# Designing a minibinder against a Methylobacterium DUF6883 domain-containing protein

The target was a DUF6883 domain-containing protein from Methylobacterium.

Target sequence: MTDGFVAVTWVVEHAKITRYLLDLSHKEGGSKAKYLLALGFTPDDPETLASALVRHALAHMPGRHVDPPIGLRRVIFEGETETPDGRSLSICAVWELTTLTEIRLITVVPLTK

Starting minibinder sequence: QRFREALAAIERFWRRLARGRGRKEYEIEVTVTLRGGRTRVIRMRVSERRMRAILRFLRRLYQ

This is the structural model for those sequences.
Amino acid sequence: MTDGFVAVTWVVEHAKITRYLLDLSHKEGGSKAKYLLALGFTPDDPETLASALVRHALAHMPGRHVDPPIGLRRVIFEGETETPDGRSLSICAVWELTTLTEIRLITVVPLTK
Amino acid sequence: QRFREALAAIERFWRRLARGRGRKEYEIEVTVTLRGGRTRVIRMRVSERRMRAILRFLRRLYQ
Repeated sequence: MTDGFVAVTWVVEHAKITRYLLDLSHKEGGSKAKYLLALGFTPDDPETLASALVRHALAHMPGRHVDPPIGLRRVIFEGETETPDGRSLSICAVWELTTLTEIRLITVVPLTK
Repeated sequence: QRFREALAAIERFWRRLARGRGRKEYEIEVTVTLRGGRTRVIRMRVSERRMRAILRFLRRLYQ
């Protein structure tokens, strides 16, 4: 039985990780970076954070869907997932549907501290 | 056209699950693209409950 399909590609900008989410000196992102670096994510391996964010989204589906009056649909996933090393990633992640088949990470907000 | 086929498949899956014709577990593949060249595929097994949640997400996403 053939039952596979491809609906959505999850996109994370490289600079979003290295220059914002894991950049301690970023004005808006410094506290996010402090939290994420403490969990063991590093800018030298941005793929690991990107994958963790998608796993977090999968664990909290369907998410909260927001249709703003101007702009693209957003989906918000809020909650906790376990990292591979047994720690807890507790975040609110905001994603935006940028094409019919592509959803892009907007931001991450730690739910602790 | 390819997008329309994906929507139809999503609805068929949803109807199958709604009629109790689901499986205990599913294998899924999720494509993660880091802008700048690398694409990673996440492969995982999910329960029927998780699959229902995923399908609900997809159905709402395209409404």

All structures and outcomes here come from computation, and no affinity was measured.

## The binder's helices and second strand

The first variant replaced A with S at position 9, in the binder's first helix, and was predicted to bind about as well as the starting design. A9 had rested against target F5, whereas the serine only grazed G4 and F5. That small nonpolar contact seemed to matter little, and the starting design remained the current lead.

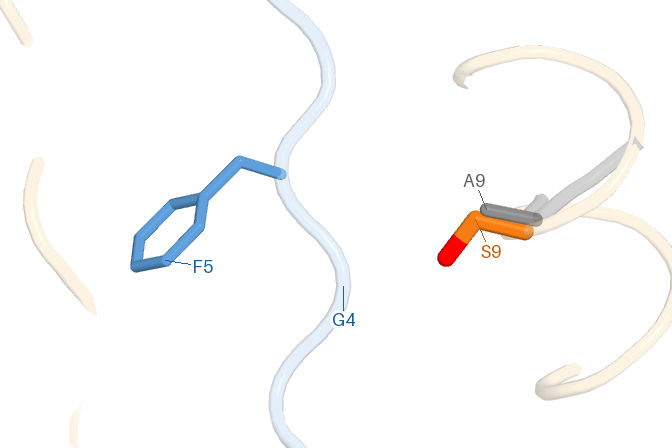
The replacement of A with S at position 9 near target G4 and F5, with the old side chain gray, the new one orange and target residues blue. In every panel, a dashed line is a polar contact in that particular model; the text counts only contacts that most of the models share.

With F to V at position 57, in the second helix, the binder was predicted to bind far worse. F57 had nestled among target W10, M61, P62, H65, V75 and F77, and with valine the binder could no longer be placed on the target with confidence. Valine is hydrophobic too, but probably too short to fill a pocket that accommodated an aromatic ring. F57 stayed.

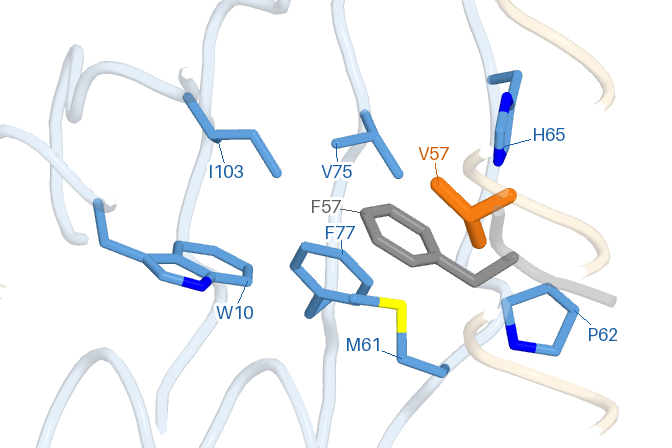
F to V at position 57, with target W10, M61, P62, H65, V75, F77 and I103.

Changing R to P at position 38, in the second strand, left predicted binding about the same. The arginine's salt bridge to target E47 gave way to simple contact with that residue. Elsewhere, binder R23, Y26 and E27 reached target T2 or D3, while contacts with F5 and P62 were lost. The bridge looked dispensable, though these shifts may have masked a cost. The current lead was kept.

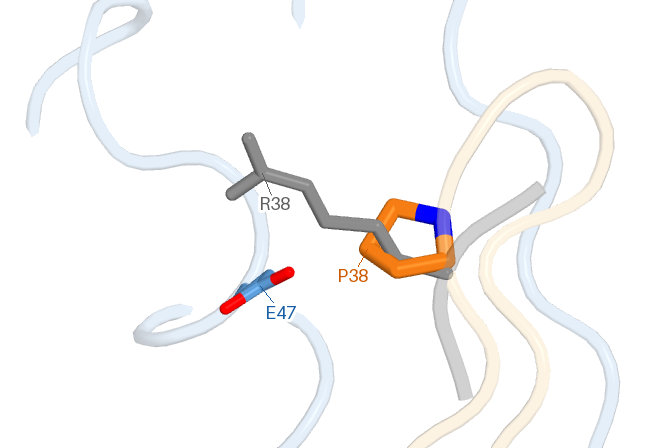
R to P at position 38, with target E47.

A variant combining R to H at position 38 and R to F at position 56 was also predicted to bind much like the current lead, and was not adopted. H38 only brushed target E47, again giving up the salt bridge. In the second helix, F56 lay against target P62 as the arginine had, suggesting that this contact did not require a charged residue.

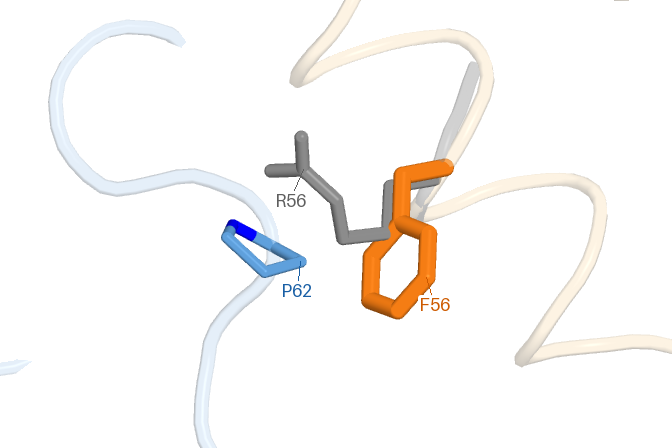
R to F at position 56, with target P62.

Replacing R with M at position 50, in the second helix, gave a binder predicted to bind worse. R50 had touched target A59 and hydrogen-bonded to its backbone. Methionine, whose side chain cannot donate such a bond, leaned on target L58 instead. Binder L58 and Y62 also lost their hold on target A7. The arginine may have helped position the whole helix, and it was retained.

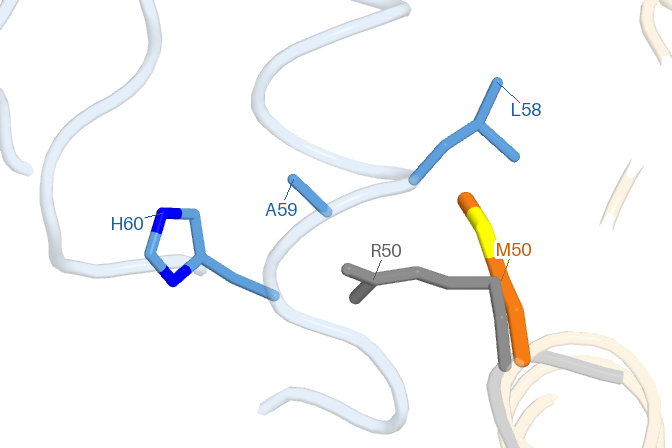
R to M at position 50, with target L58, A59 and H60.

Pairing A to S at position 9 with L to I at position 61 made no appreciable difference to predicted binding. S9 again skimmed target G4 and F5. Near the end of the second helix, L61 had contacted target H65 and L97, and its backbone had hydrogen-bonded to R73. Isoleucine kept only the L97 contact, and binder T31 lost touch with target T9. A similar hydrophobic residue appeared acceptable at 61, but the current lead stood.

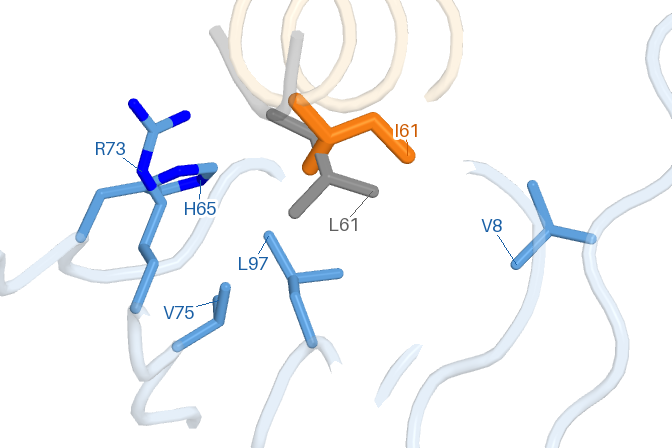
L to I at position 61, with target V8, H65, R73, V75 and L97.

## The strands and the end of the second helix

After R to K at position 35, in the first strand, predicted binding was essentially unchanged. Lysine preserved the backbone pairing with target V12 and the contact with E13, and added a backbone bond to H14. However, it lost the salt bridge to E102 and lay near the like charge of target R104. Gains and losses may have cancelled, and R35 remained.

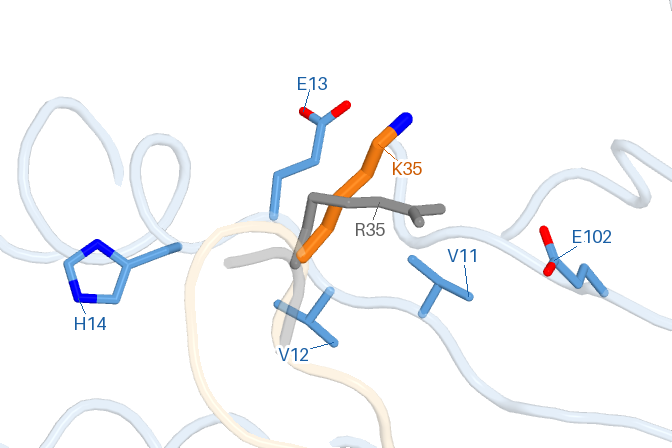
R to K at position 35, with target V11, V12, E13, H14 and E102.

The variant with L to I at position 58 and L to K at position 61 was predicted to bind far worse, and was dropped. Binder L58 had touched target A7, but isoleucine found no lasting partner, and binder Y62 lost its bond to the A7 backbone. K61 kept L97, gave up H65 and R73, and reached I103 and the backbones of T99 and L100. Putting a charge among hydrophobic residues may have cost more than the new bonds returned. Isoleucine, branched close to the backbone, may also have suited the helix poorly at 58. Neither replacement was tested alone.

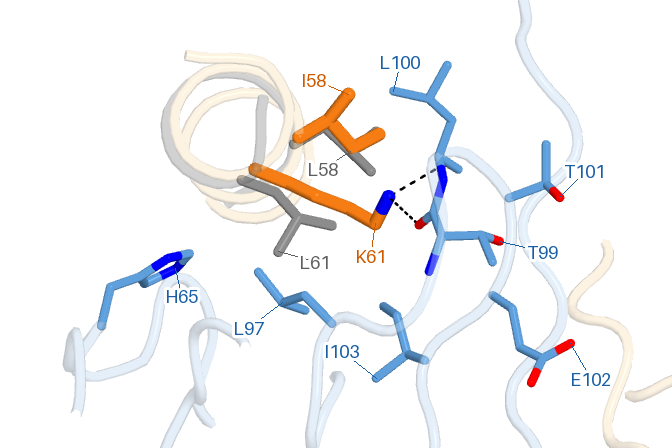
L to I at position 58 and L to K at position 61, with target H65, L97, T99, L100 and I103.

Together, T to P at position 31 and I to L at position 42 were predicted to bind on a par with the current lead, which stayed in place. In the first strand, P31 kept the contact with target T9 and added F5 and V6. It also kept a backbone bond to W10, as proline can still accept one through its carbonyl. In the second strand, L42 held target S51 and V54 but not R55. The first helix lost its F5 contacts while R23 and Y26 gained D3, so the changes may have balanced out.

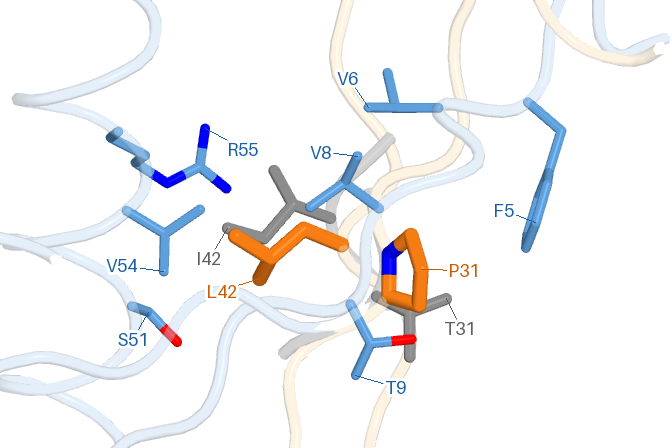
T to P at position 31 and I to L at position 42, with target F5, V6, T9, S51, V54 and R55.

A binder carrying R to Y at position 23 and V to A at position 32 was predicted to bind worse and was set aside. Loop residue 23 made only glancing contact with target M1 before and after. In the first strand, V32 had sat against A50 and V54 of a target helix, whereas alanine scarcely reached W10 and V54. Lost hydrophobic packing was the likelier cause, although the pair did not isolate it.

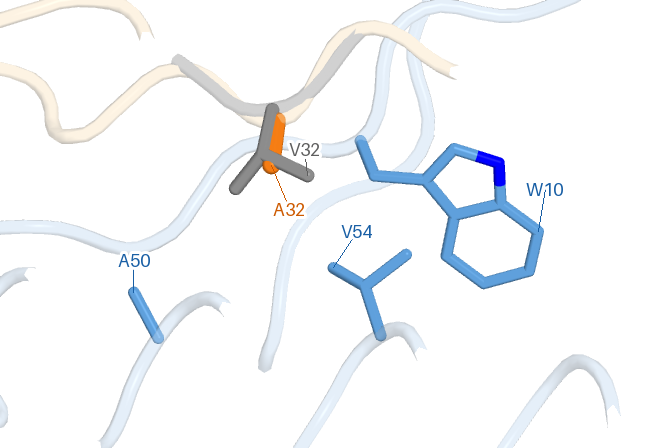
V to A at position 32, with target W10, A50 and V54.

For R to M at position 56, the prediction was about the same binding, so the arginine stayed. Methionine lay against target P62, as arginine and phenylalanine had, suggesting that several sizeable side chains could supply this contact. New bonds from binder R23 and E27 to target D3 accompanied it, without an evident net gain.

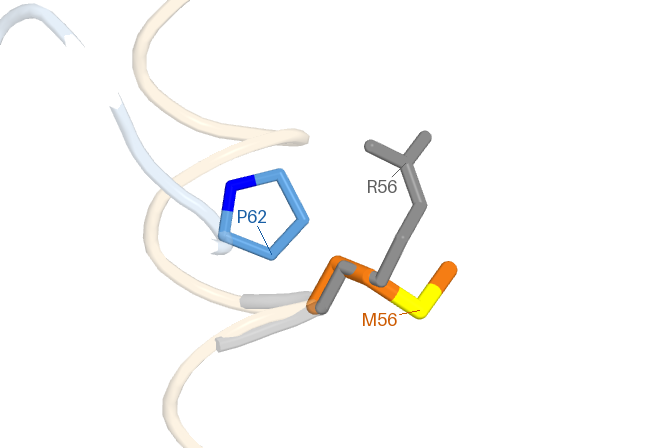
R to M at position 56, with target P62.

## The site between target V12, H14 and P46

With L to Y at position 34, in the first strand, the design was predicted to bind worse. Leucine had fitted among target V12, H14, P46 and E47. Tyrosine retained only E47, and contacts with target F5, T9 and A7 disappeared elsewhere. Its long, hydroxyl-tipped ring probably could not occupy the same space, and it was not kept.

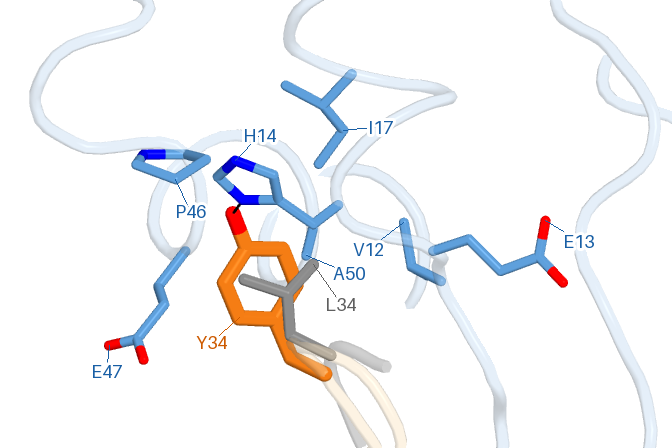
L to Y at position 34, with target V12, H14, P46 and E47 among the surrounding residues.

L to N at position 34 was likewise predicted to bind worse. Asparagine touched target H14 and hydrogen-bonded to its backbone, but lost V12, P46 and E47. Since it is close to leucine in size, the two variants together suggested that the site needed both a suitable shape and a nonpolar surface. L34 was retained.

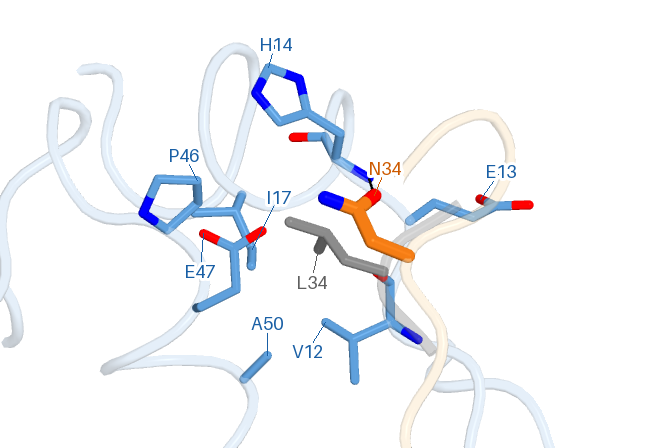
L to N at position 34, with target V12, H14, P46 and E47 among the surrounding residues.

## The binder's first helix and first strand

Changing F to L at position 13, in the first helix, produced a variant predicted to bind better. F13 had lain against target D3 and F5, while leucine made no consistent contact with the target. The contacts did not explain the gain. Perhaps the smaller side chain let the target's N-terminal segment settle more comfortably. This variant became the current lead.

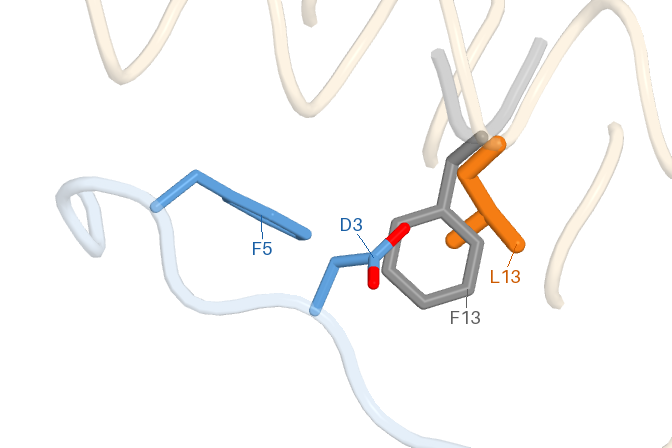
F to L at position 13, with target D3 and F5.

On that new background, V to D at position 32 was predicted to bind far worse, and was discarded. Valine had contacted target V54. Aspartate instead touched W10 and hydrogen-bonded to S51, while binder I42 lost its S51 contact. As with alanine, the hydrophobic fit against V54 was gone, and the hydrogen bond probably could not repay the added cost of burying a charge.

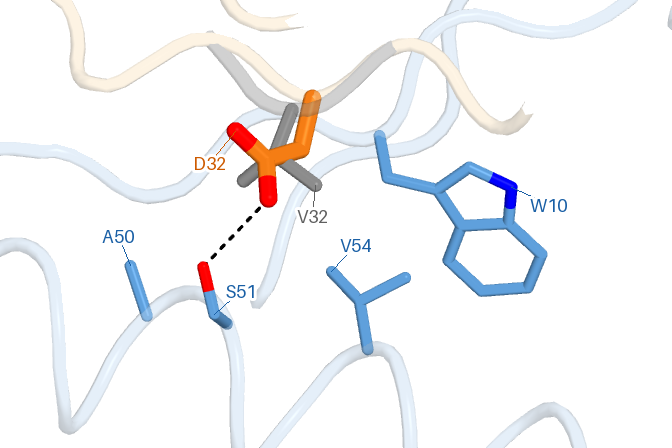
V to D at position 32, with target W10, A50, S51 and V54.

The replacement of F with Q at position 3, in the first helix, was predicted to bind worse than the current lead. Both residues contacted target L100, and the variant even gained interactions with target D3, so the contacts offered no clear explanation. An aromatic ring may simply cover a leucine better than a polar amide does. F3 stayed.

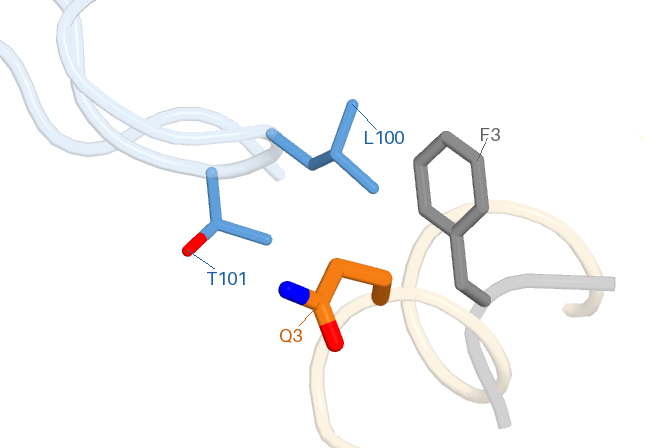
F to Q at position 3, with target L100 and T101.

Combining E to N at position 27 with T to S at position 33, both in the first strand, gave a binder predicted to bind better. E27 had lacked a stable target partner. N27 touched target M1, hydrogen-bonded to its backbone, and bonded to D3 through its own backbone. S33 preserved the pairing with target W10 and V12 and added contact with V11. Nearby, binder R23 left M1 for a salt bridge with D3, and E29 hydrogen-bonded to T2. Removing a negative charge near D3 may have helped, but neither replacement could be credited separately. Both were carried forward.

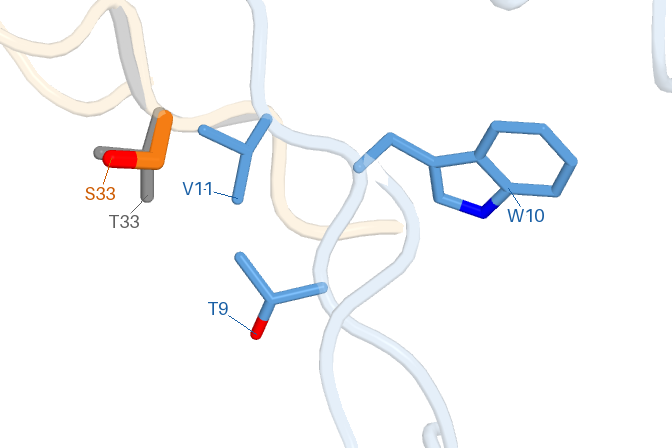
T to S at position 33, with target T9, W10 and V11.

## What the target wants from a binder

The best design overall carried F to L at position 13, E to N at position 27 and T to S at position 33. It was predicted to bind far better than the starting design, with a confidently modelled interface.

Final sequence: QRFREALAAIERLWRRLARGRGRKEYNIEVTVSLRGGRTRVIRMRVSERRMRAILRFLRRLYQ

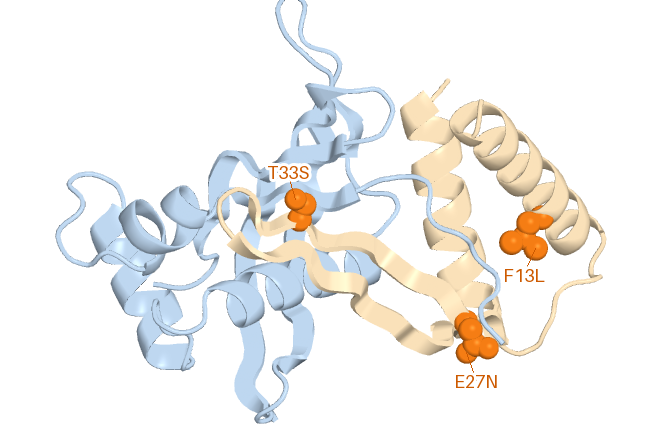
The whole final complex, with the target pale blue, the binder pale orange and the side chains that differ from the start as orange spheres.

The predictions favored a binder strand whose residues 31, 33 and 35 paired through the backbone with the target strand around W10 and V12. Between them, they favored compact hydrophobic side chains: valine at 32 against target A50 and V54, and leucine at 34 among V12, H14 and P46.

In the second helix, they favored a large aromatic residue at 57 for the pocket around target W10, M61, V75 and F77. They also favored arginine over methionine at 50 and, less certainly, leucine at 58 with an aliphatic residue at 61. In the first helix, phenylalanine was preferred to glutamine at 3, and leucine to phenylalanine at 13. Asparagine at 27, bonding to the target's N-terminus, was favored in combination with serine at 33. Positions 9, 35, 38 and 56 tolerated the replacements tried.

The predictions argued against shrinking F57, putting tyrosine at 34, or placing charged or polar side chains at the hydrophobic sites. At 32 and 34, a new hydrogen bond did not make up for lost nonpolar packing.